Our target is a helix-turn-helix domain-containing protein from Bacillaceae: MKHQIEEFELESRIGEWLEKSGYRKDYVAKRLGVGIRQLNKYINGDSFPSVPRLFMMAELFGCTADDLYRKKAPKP

Our starting point is a 70-residue minibinder: MSEDEENRRALAAILELFRLIEKKGKKMSSEEIREMAKEILKGMKWSENNEEMVNLMAEYIKKKLKKLKE

Predicted starting complex, target first:
């Protein structure tokens, strides 16, 4: 049994905040210094941004880093 | 450990740090916040300026505390 925090999954909410922001994906990707493909990976949870990019997104969307992710119950 | 997994662990640690900050309210000083940011950065391989990173994390935490004040 692991006692580390990796026992739960992180659900990306970046797509929700992007949509609410009204910003275009290409604009956000440019601001983060990544390609749109990479941004899509952040949105669907296939990849995790570095801490600086996470903070850049939070600042851009006017929220906090913890708003961009949610803890999910581990799979059965 | 891959860079992507390091990012995941850092993100999870930040969420837990934020929970602790919310529980304590406004008891954390700027120095305590910076020390926690430094500890998180120690667990990651950072090729860029660590000072800039600590400042970004400190600003993020201050922003969240401000929102809690409402």
């Amino acid at each position: 049994m692991k006692h580390q925090i990796e026992e739960f999954e992180l659900e990306s909410r970046i797509g929700e905040w992007l949509e609410k922001s009204g910003y275009r994906k290409d604009y956000v990707a440019k601001r983060l210094g990544v390609g749109i493909r990479q941004l899509n990976k952040y949105i669907n949870g296939d990849s995790f941004p570095s801490v600086p990019r996470l903070f850049m997104m939070a600042e851009l969307f006017g929220c906090t880093a913890d708003d961009l992710y949610r803890k999910k119950a581990p799979k059965p | 450990m891959s860079e992507d997994e390091e990012n995941r662990r850092a993100l999870a640690a930040i969420l837990e740090l934020f929970r602790l900050i919310e529980k304590k309210g406004k008891k954390m000083s700027s120095e305590e916040i910076r020390e926690m940011a430094k500890e998180i950065l120690k667990g990651m391989k950072w090729s860029e300026n660590n000072e800039e990173m600590v400042n970004l994390m400190a600003e993020y935490i201050k922003k969240k505390l401000k929102k809690l004040k409402e």

The binder's first helix lies against the target's Ser47–Ser50 loop and reaches Leu10, Tyr69, Asp66 and Lys71. Its third helix covers a hydrophobic patch around the target's Val51, Pro52 and Phe55. Every structure and outcome here comes from computation, and none has been measured. We compare each candidate with the reference, the best design so far.

When you put L11P and R19K into the binder, predicted affinity falls sharply. In the reference, the binder's Leu11 nestles among the target's Leu10, Phe48, Pro49, Leu54 and Tyr69, while its Arg19 sits near the target's like-charged Lys71. The candidate cannot be placed reliably. Lysine keeps that charge, and proline probably disrupts the helix.

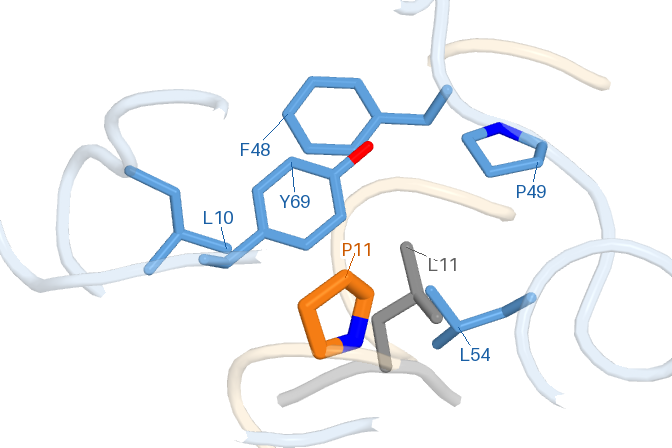
L11P beside the target's Leu10, Phe48 and Tyr69, with the old side chain gray, the new one orange and target residues blue. Dashes in these pictures mark polar contacts in a single prediction; a bond that most other predictions lack is treated as absent in the text.

With R8K, L11Y and F18N, the modelled grip loosens. No dependable pose emerges, so we reason from the reference. There, the binder's Arg8 hydrogen-bonds to the target's Phe8 backbone, and its Phe18 rests against the target's Asp66. Both contacts are at risk, and tyrosine may crowd position 11.

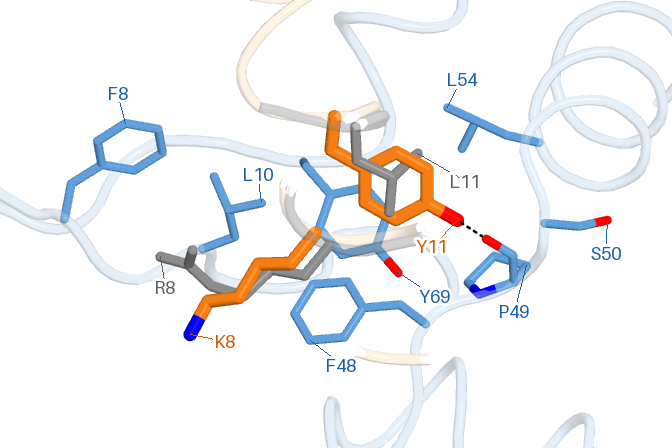
L11Y and R8K near the target's Phe8, Leu10 and Phe48.

The candidate carrying R8D, R9E, R19I and L56V is expected to sink far below the reference. Its placement is uncertain. The binder's Arg9 and Leu56 only graze the target in the reference, so I suspect position 8, where a short aspartate could hardly reproduce arginine's reach.

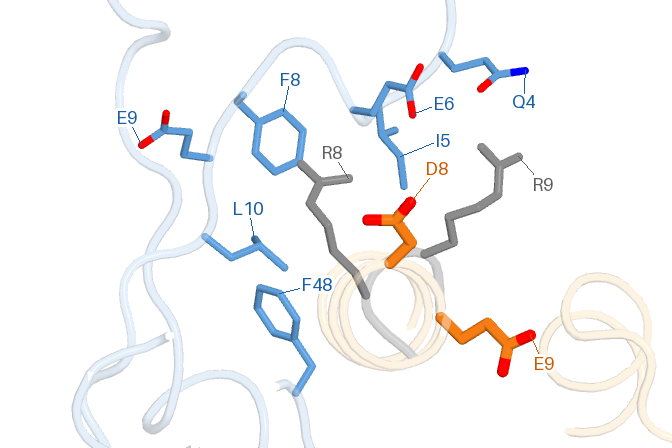
R8D and R9E, laid onto the reference pose, near the target's Glu6, Phe8 and Phe48.

Next to the reference, the candidate with L11P, R19K and L56M is predicted to bind worse, again without a trustworthy pose. Methionine at binder position 56, on the fringe of the target's Phe55, apparently cannot make up for the other two edits.

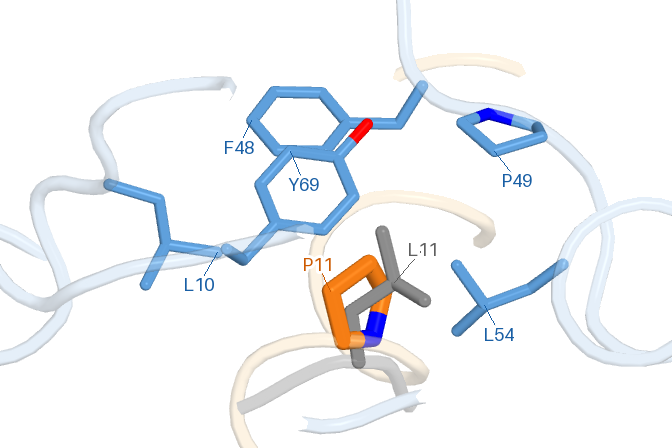
L11P among the target's Leu10, Phe48, Leu54 and Tyr69.

Introduced together, R8Y, R9W, R19E and W46V have little effect on computed binding. The binder's Tyr8 keeps the backbone hydrogen bond and packs against the target's Phe8, Leu10 and Phe48. Its Trp9 meets the target's Ile5, and its Glu19 forms a salt bridge with the target's Lys71. But the binder loses contact with the target's Pro52 at position 46 and Pro49 at position 11, so gains and losses may cancel.

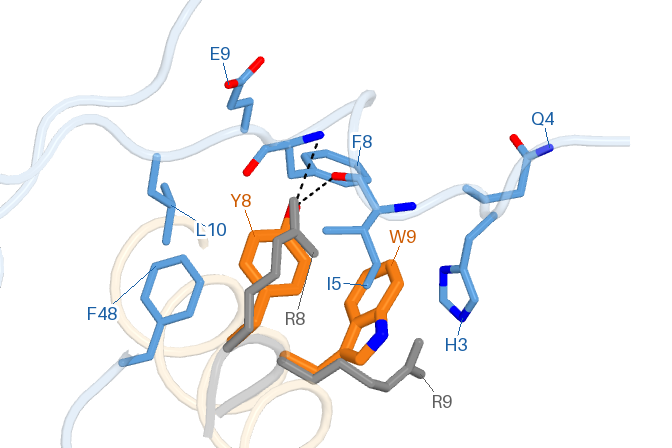
R8Y and R9W beside the target's Ile5, Phe8 and Phe48.

After D4R and N7L, predicted affinity is lower. The binder's Asp4 and Asn7 both hydrogen-bond to the target's Phe48 backbone, and Asp4 also bonds to the target's Ser47. The new pose is unresolved, but leucine's side chain cannot form such bonds, and arginine may be too long.

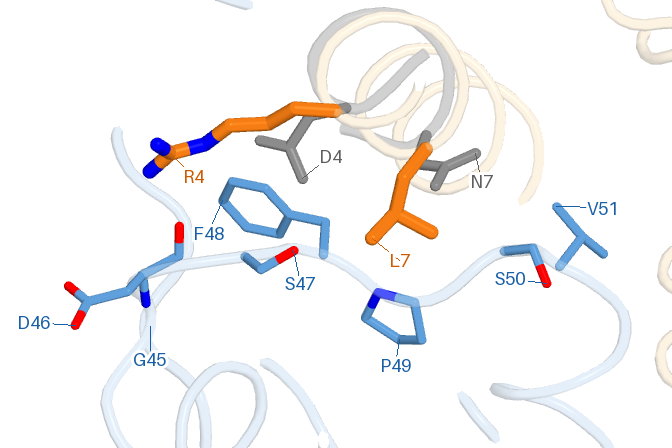
N7L and D4R, laid onto the reference pose, by the target's Ser47, Phe48 and Pro49.

Put D4Q, L11A, A12I and L20R into the binder, and predicted affinity rises. The binder's Gln4 keeps both hydrogen bonds and adds packing on the target's Ser47. Ala11 retains only the target's Tyr69, while Ile12 turns a glancing touch into packing on the target's Ile5, Glu6 and Leu10. The binder's Arg20 makes no lasting contact. Shifting bulk from position 11 to 12 may seat the helix better, though no edit is isolated. All four carry forward into the new reference.

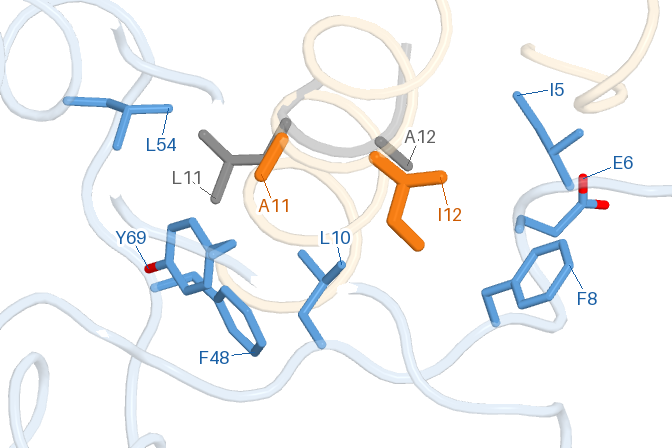
L11A and A12I near the target's Ile5, Leu10 and Tyr69.

With K23E and Y60L, the modelled grip tightens. Binder position 23 stays clear of the target. Leu60 gives up tyrosine's contacts with the target's Ala65, including a backbone hydrogen bond, and packs on Val51 and Phe55. The binder's Leu56 and Ile61 also settle onto that patch, suggesting that a smaller side chain lets helix 3 fit more closely. The reference takes both edits.

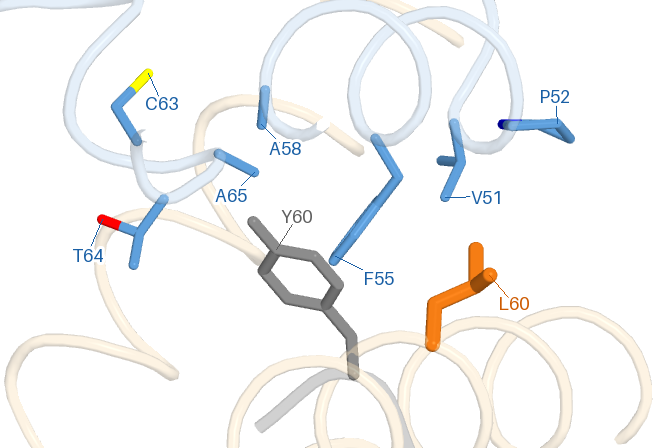
Y60L beside the target's Val51, Phe55 and Ala65.

The affinity of the G43S and M57L candidate is expected to drop below the reference. Ser43, like the binder's glycine before it, only brushes the target's N-terminal end. Leu57 loses methionine's light touch on the target's Val51, and the binder's Ile61 leaves the target's Phe55. Thinner coverage of the patch may be the cost.

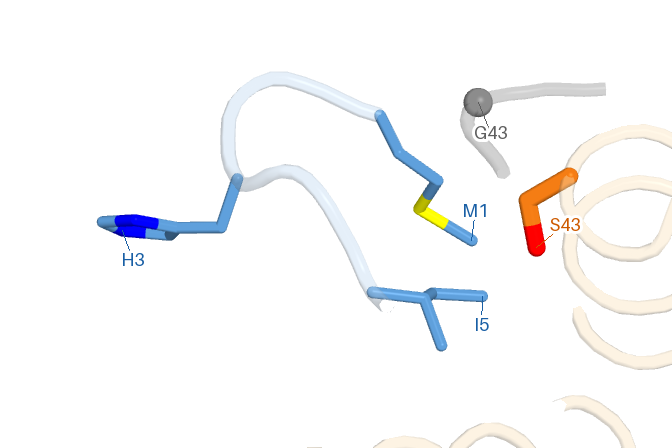
G43S near the target's Met1, His3 and Ile5.

Next to the reference, the R9K, I12S and L56K candidate binds far worse in the prediction. The binder's Lys9 loses arginine's salt bridge to the target's Glu6, its Ser12 scarcely reaches the target's Phe8 and Leu10, and its Lys56 abandons the target's Val51 and Pro52. The pose shifts, plausibly because two hydrophobic contacts turn polar at once.

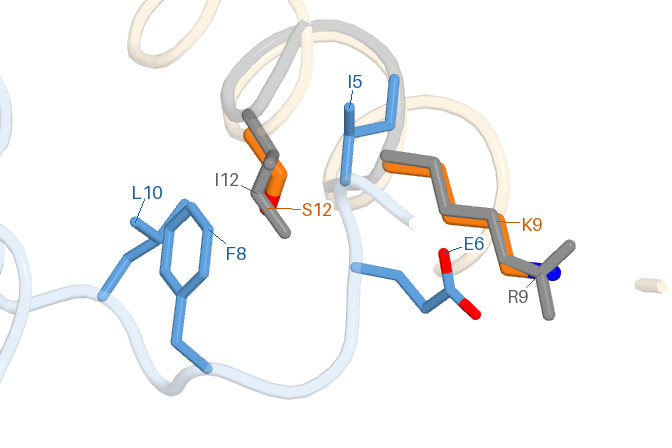
I12S and R9K near the target's Glu6, Phe8 and Leu10.

Together, L17Y and K67R impair predicted binding. Binder position 17 has no stable contact before or after. Arg67 pairs with the target's Asp67, where lysine paired with its Glu59. The binder moves, and its Ile14 slides from the target's Val51 and Phe55 to Ala65 and Asp66, probably a poorer home for isoleucine.

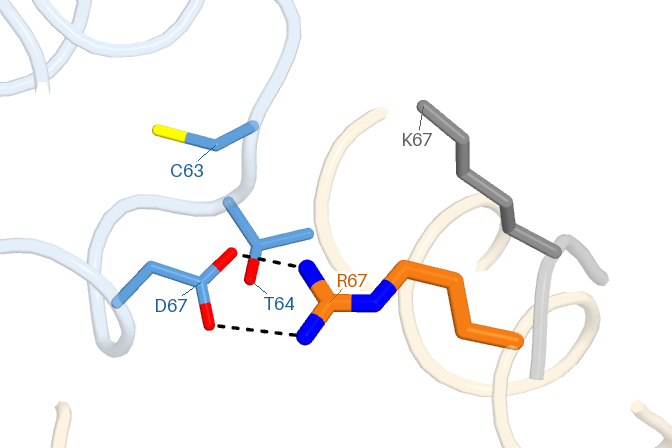
K67R near the target's Thr64 and Asp67, with the old binder laid onto the new pose.

After Q4M, R9N, I14Y and M57W, computed affinity is much lower, and no pose is convincing. Methionine is a poor substitute for the binder's hydrogen-bonding Gln4, and asparagine cannot keep Arg9's salt bridge. Large rings at binder positions 14 and 57 may also overfill the space around the target's Val51.

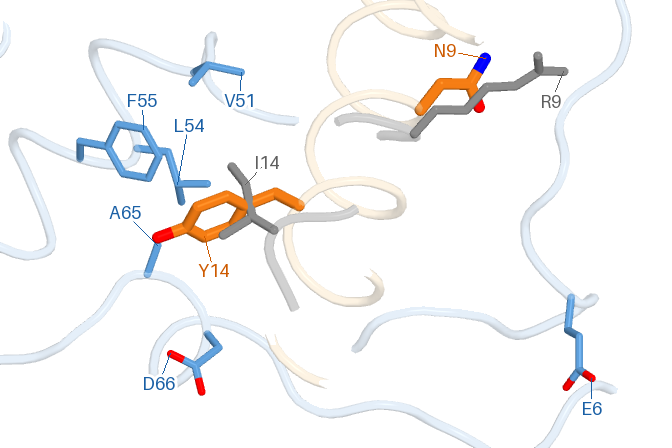
I14Y and R9N with the target's Glu6, Val51 and Phe55.

When you put in Q4E, A10V, E16G and F18L, predicted affinity falls steeply, leaving no reliable pose. The binder's Ala10 and Glu16 are marginal contacts, but glycine can destabilize a helix. Leucine may not cover the target's Phe55, Thr64 and Asp66 as the binder's Phe18 does. Charge alone is an unlikely problem at position 4, where we start with aspartate.

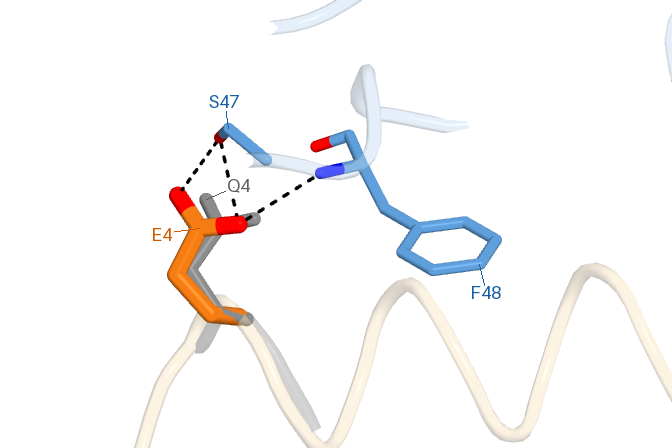
Q4E beside the target's Ser47 and Phe48.

With A13V, M53L and K67R, the modelled grip tightens. The binder's Val13 stays off the target, Leu53 eases away from the target's Val51, and Arg67 this time keeps the bridge to the target's Glu59. Elsewhere, the binder's Leu15, Glu16 and Met57 gain packing on the target's Lys71, Ile5 and Val51 respectively, though its Arg9 loses a salt bridge. The edited residues' own contacts don't explain the gain. All three edits join the reference.

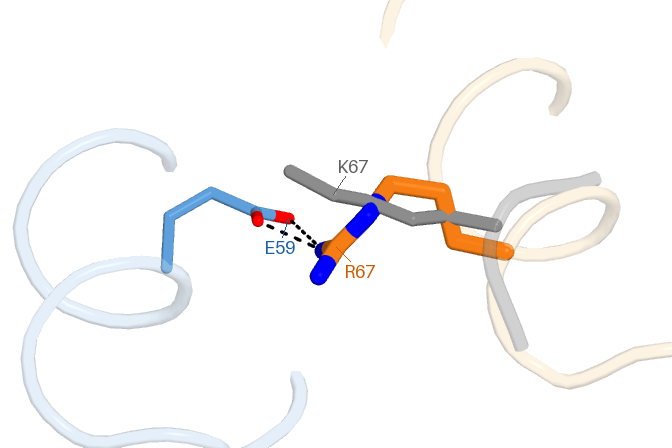
K67R beside the target's Glu59.

The W46V and M57L candidate is expected to slip below the reference. Binder position 46 has no firm contact either way, and Leu57 still packs on the target's Val51. However, the binder's Ile14 leaves Val51, and its Ile12 and Glu16 leave the target's Ile5, so the effect seems indirect.

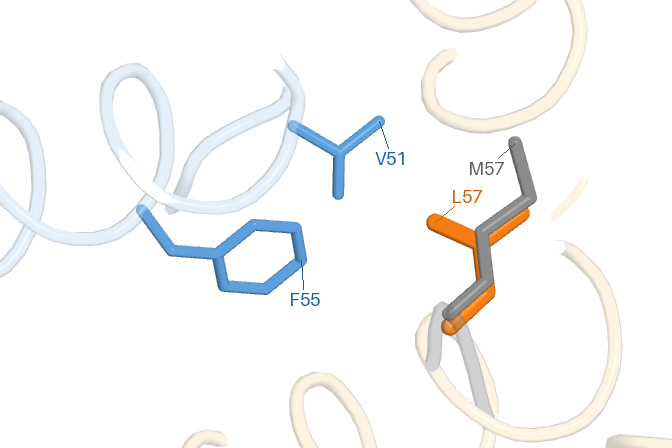
M57L near the target's Val51 and Phe55.

Next to the reference, the I14A and E59R candidate is predicted to bind far worse. The binder's Ala14 only skims the target, where isoleucine packed on Val51 and Phe55. The binder's Arg59 gains a salt bridge with the target's Glu59, but the pose shifts and contacts with the target's Ile5 are lost. New charge pairing apparently cannot replace that hydrophobic packing.

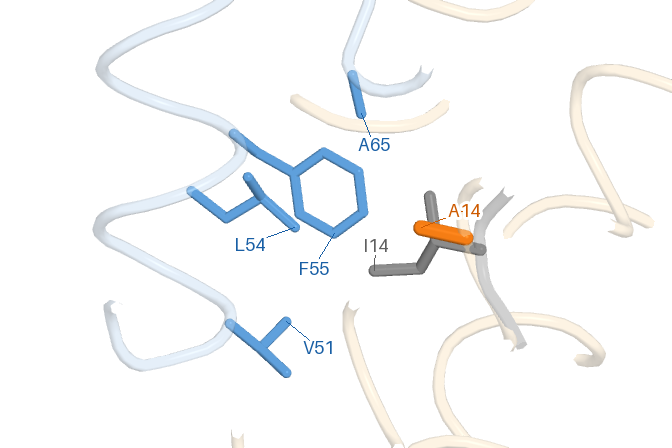
I14A near the target's Val51, Leu54 and Phe55.

The best design overall carries D4Q, L11A, A12I, A13V, L20R, K23E, M53L, Y60L and K67R. Its interface is modelled with confidence, and it is predicted to bind far better than our starting point.

Here is its sequence: MSEQEENRRAAIVILELFRRIEEKGKKMSSEEIREMAKEILKGMKWSENNEELVNLMAELIKKKLKRLKE

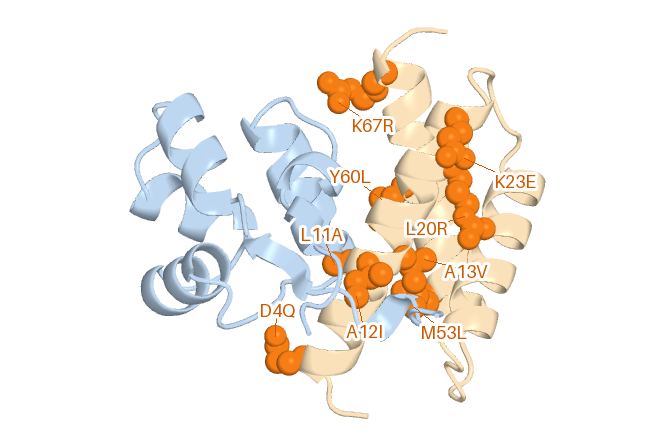
The final complex, with the target pale blue, the binder pale orange and side chains that differ from the start as orange spheres.

So what does this target want? Edits come in groups, so lessons about single positions are inferences. The predictions favor polar side chains at binder positions 4 and 7, such as glutamine and asparagine, to bond with the target's Ser47–Phe48 loop. Position 8 suits arginine, or perhaps tyrosine, reaching the target's Phe8 backbone. Alanine at 11 pairs well with isoleucine at 12, facing the target's Ile5 and Leu10.

For the target's Val51–Phe55 patch, the predictions favor the binder's Ile14, Phe18, Leu56, Met57, Leu60 and Ile61, with Lys64 and Arg67 bridging to the target's Glu59 at the rim. They argue against proline or glycine in the first helix, polar side chains at 12 and 56, much smaller or larger ones at 14, and leucine at 57. Above all, they discourage trading hydrophobic packing for an extra salt bridge.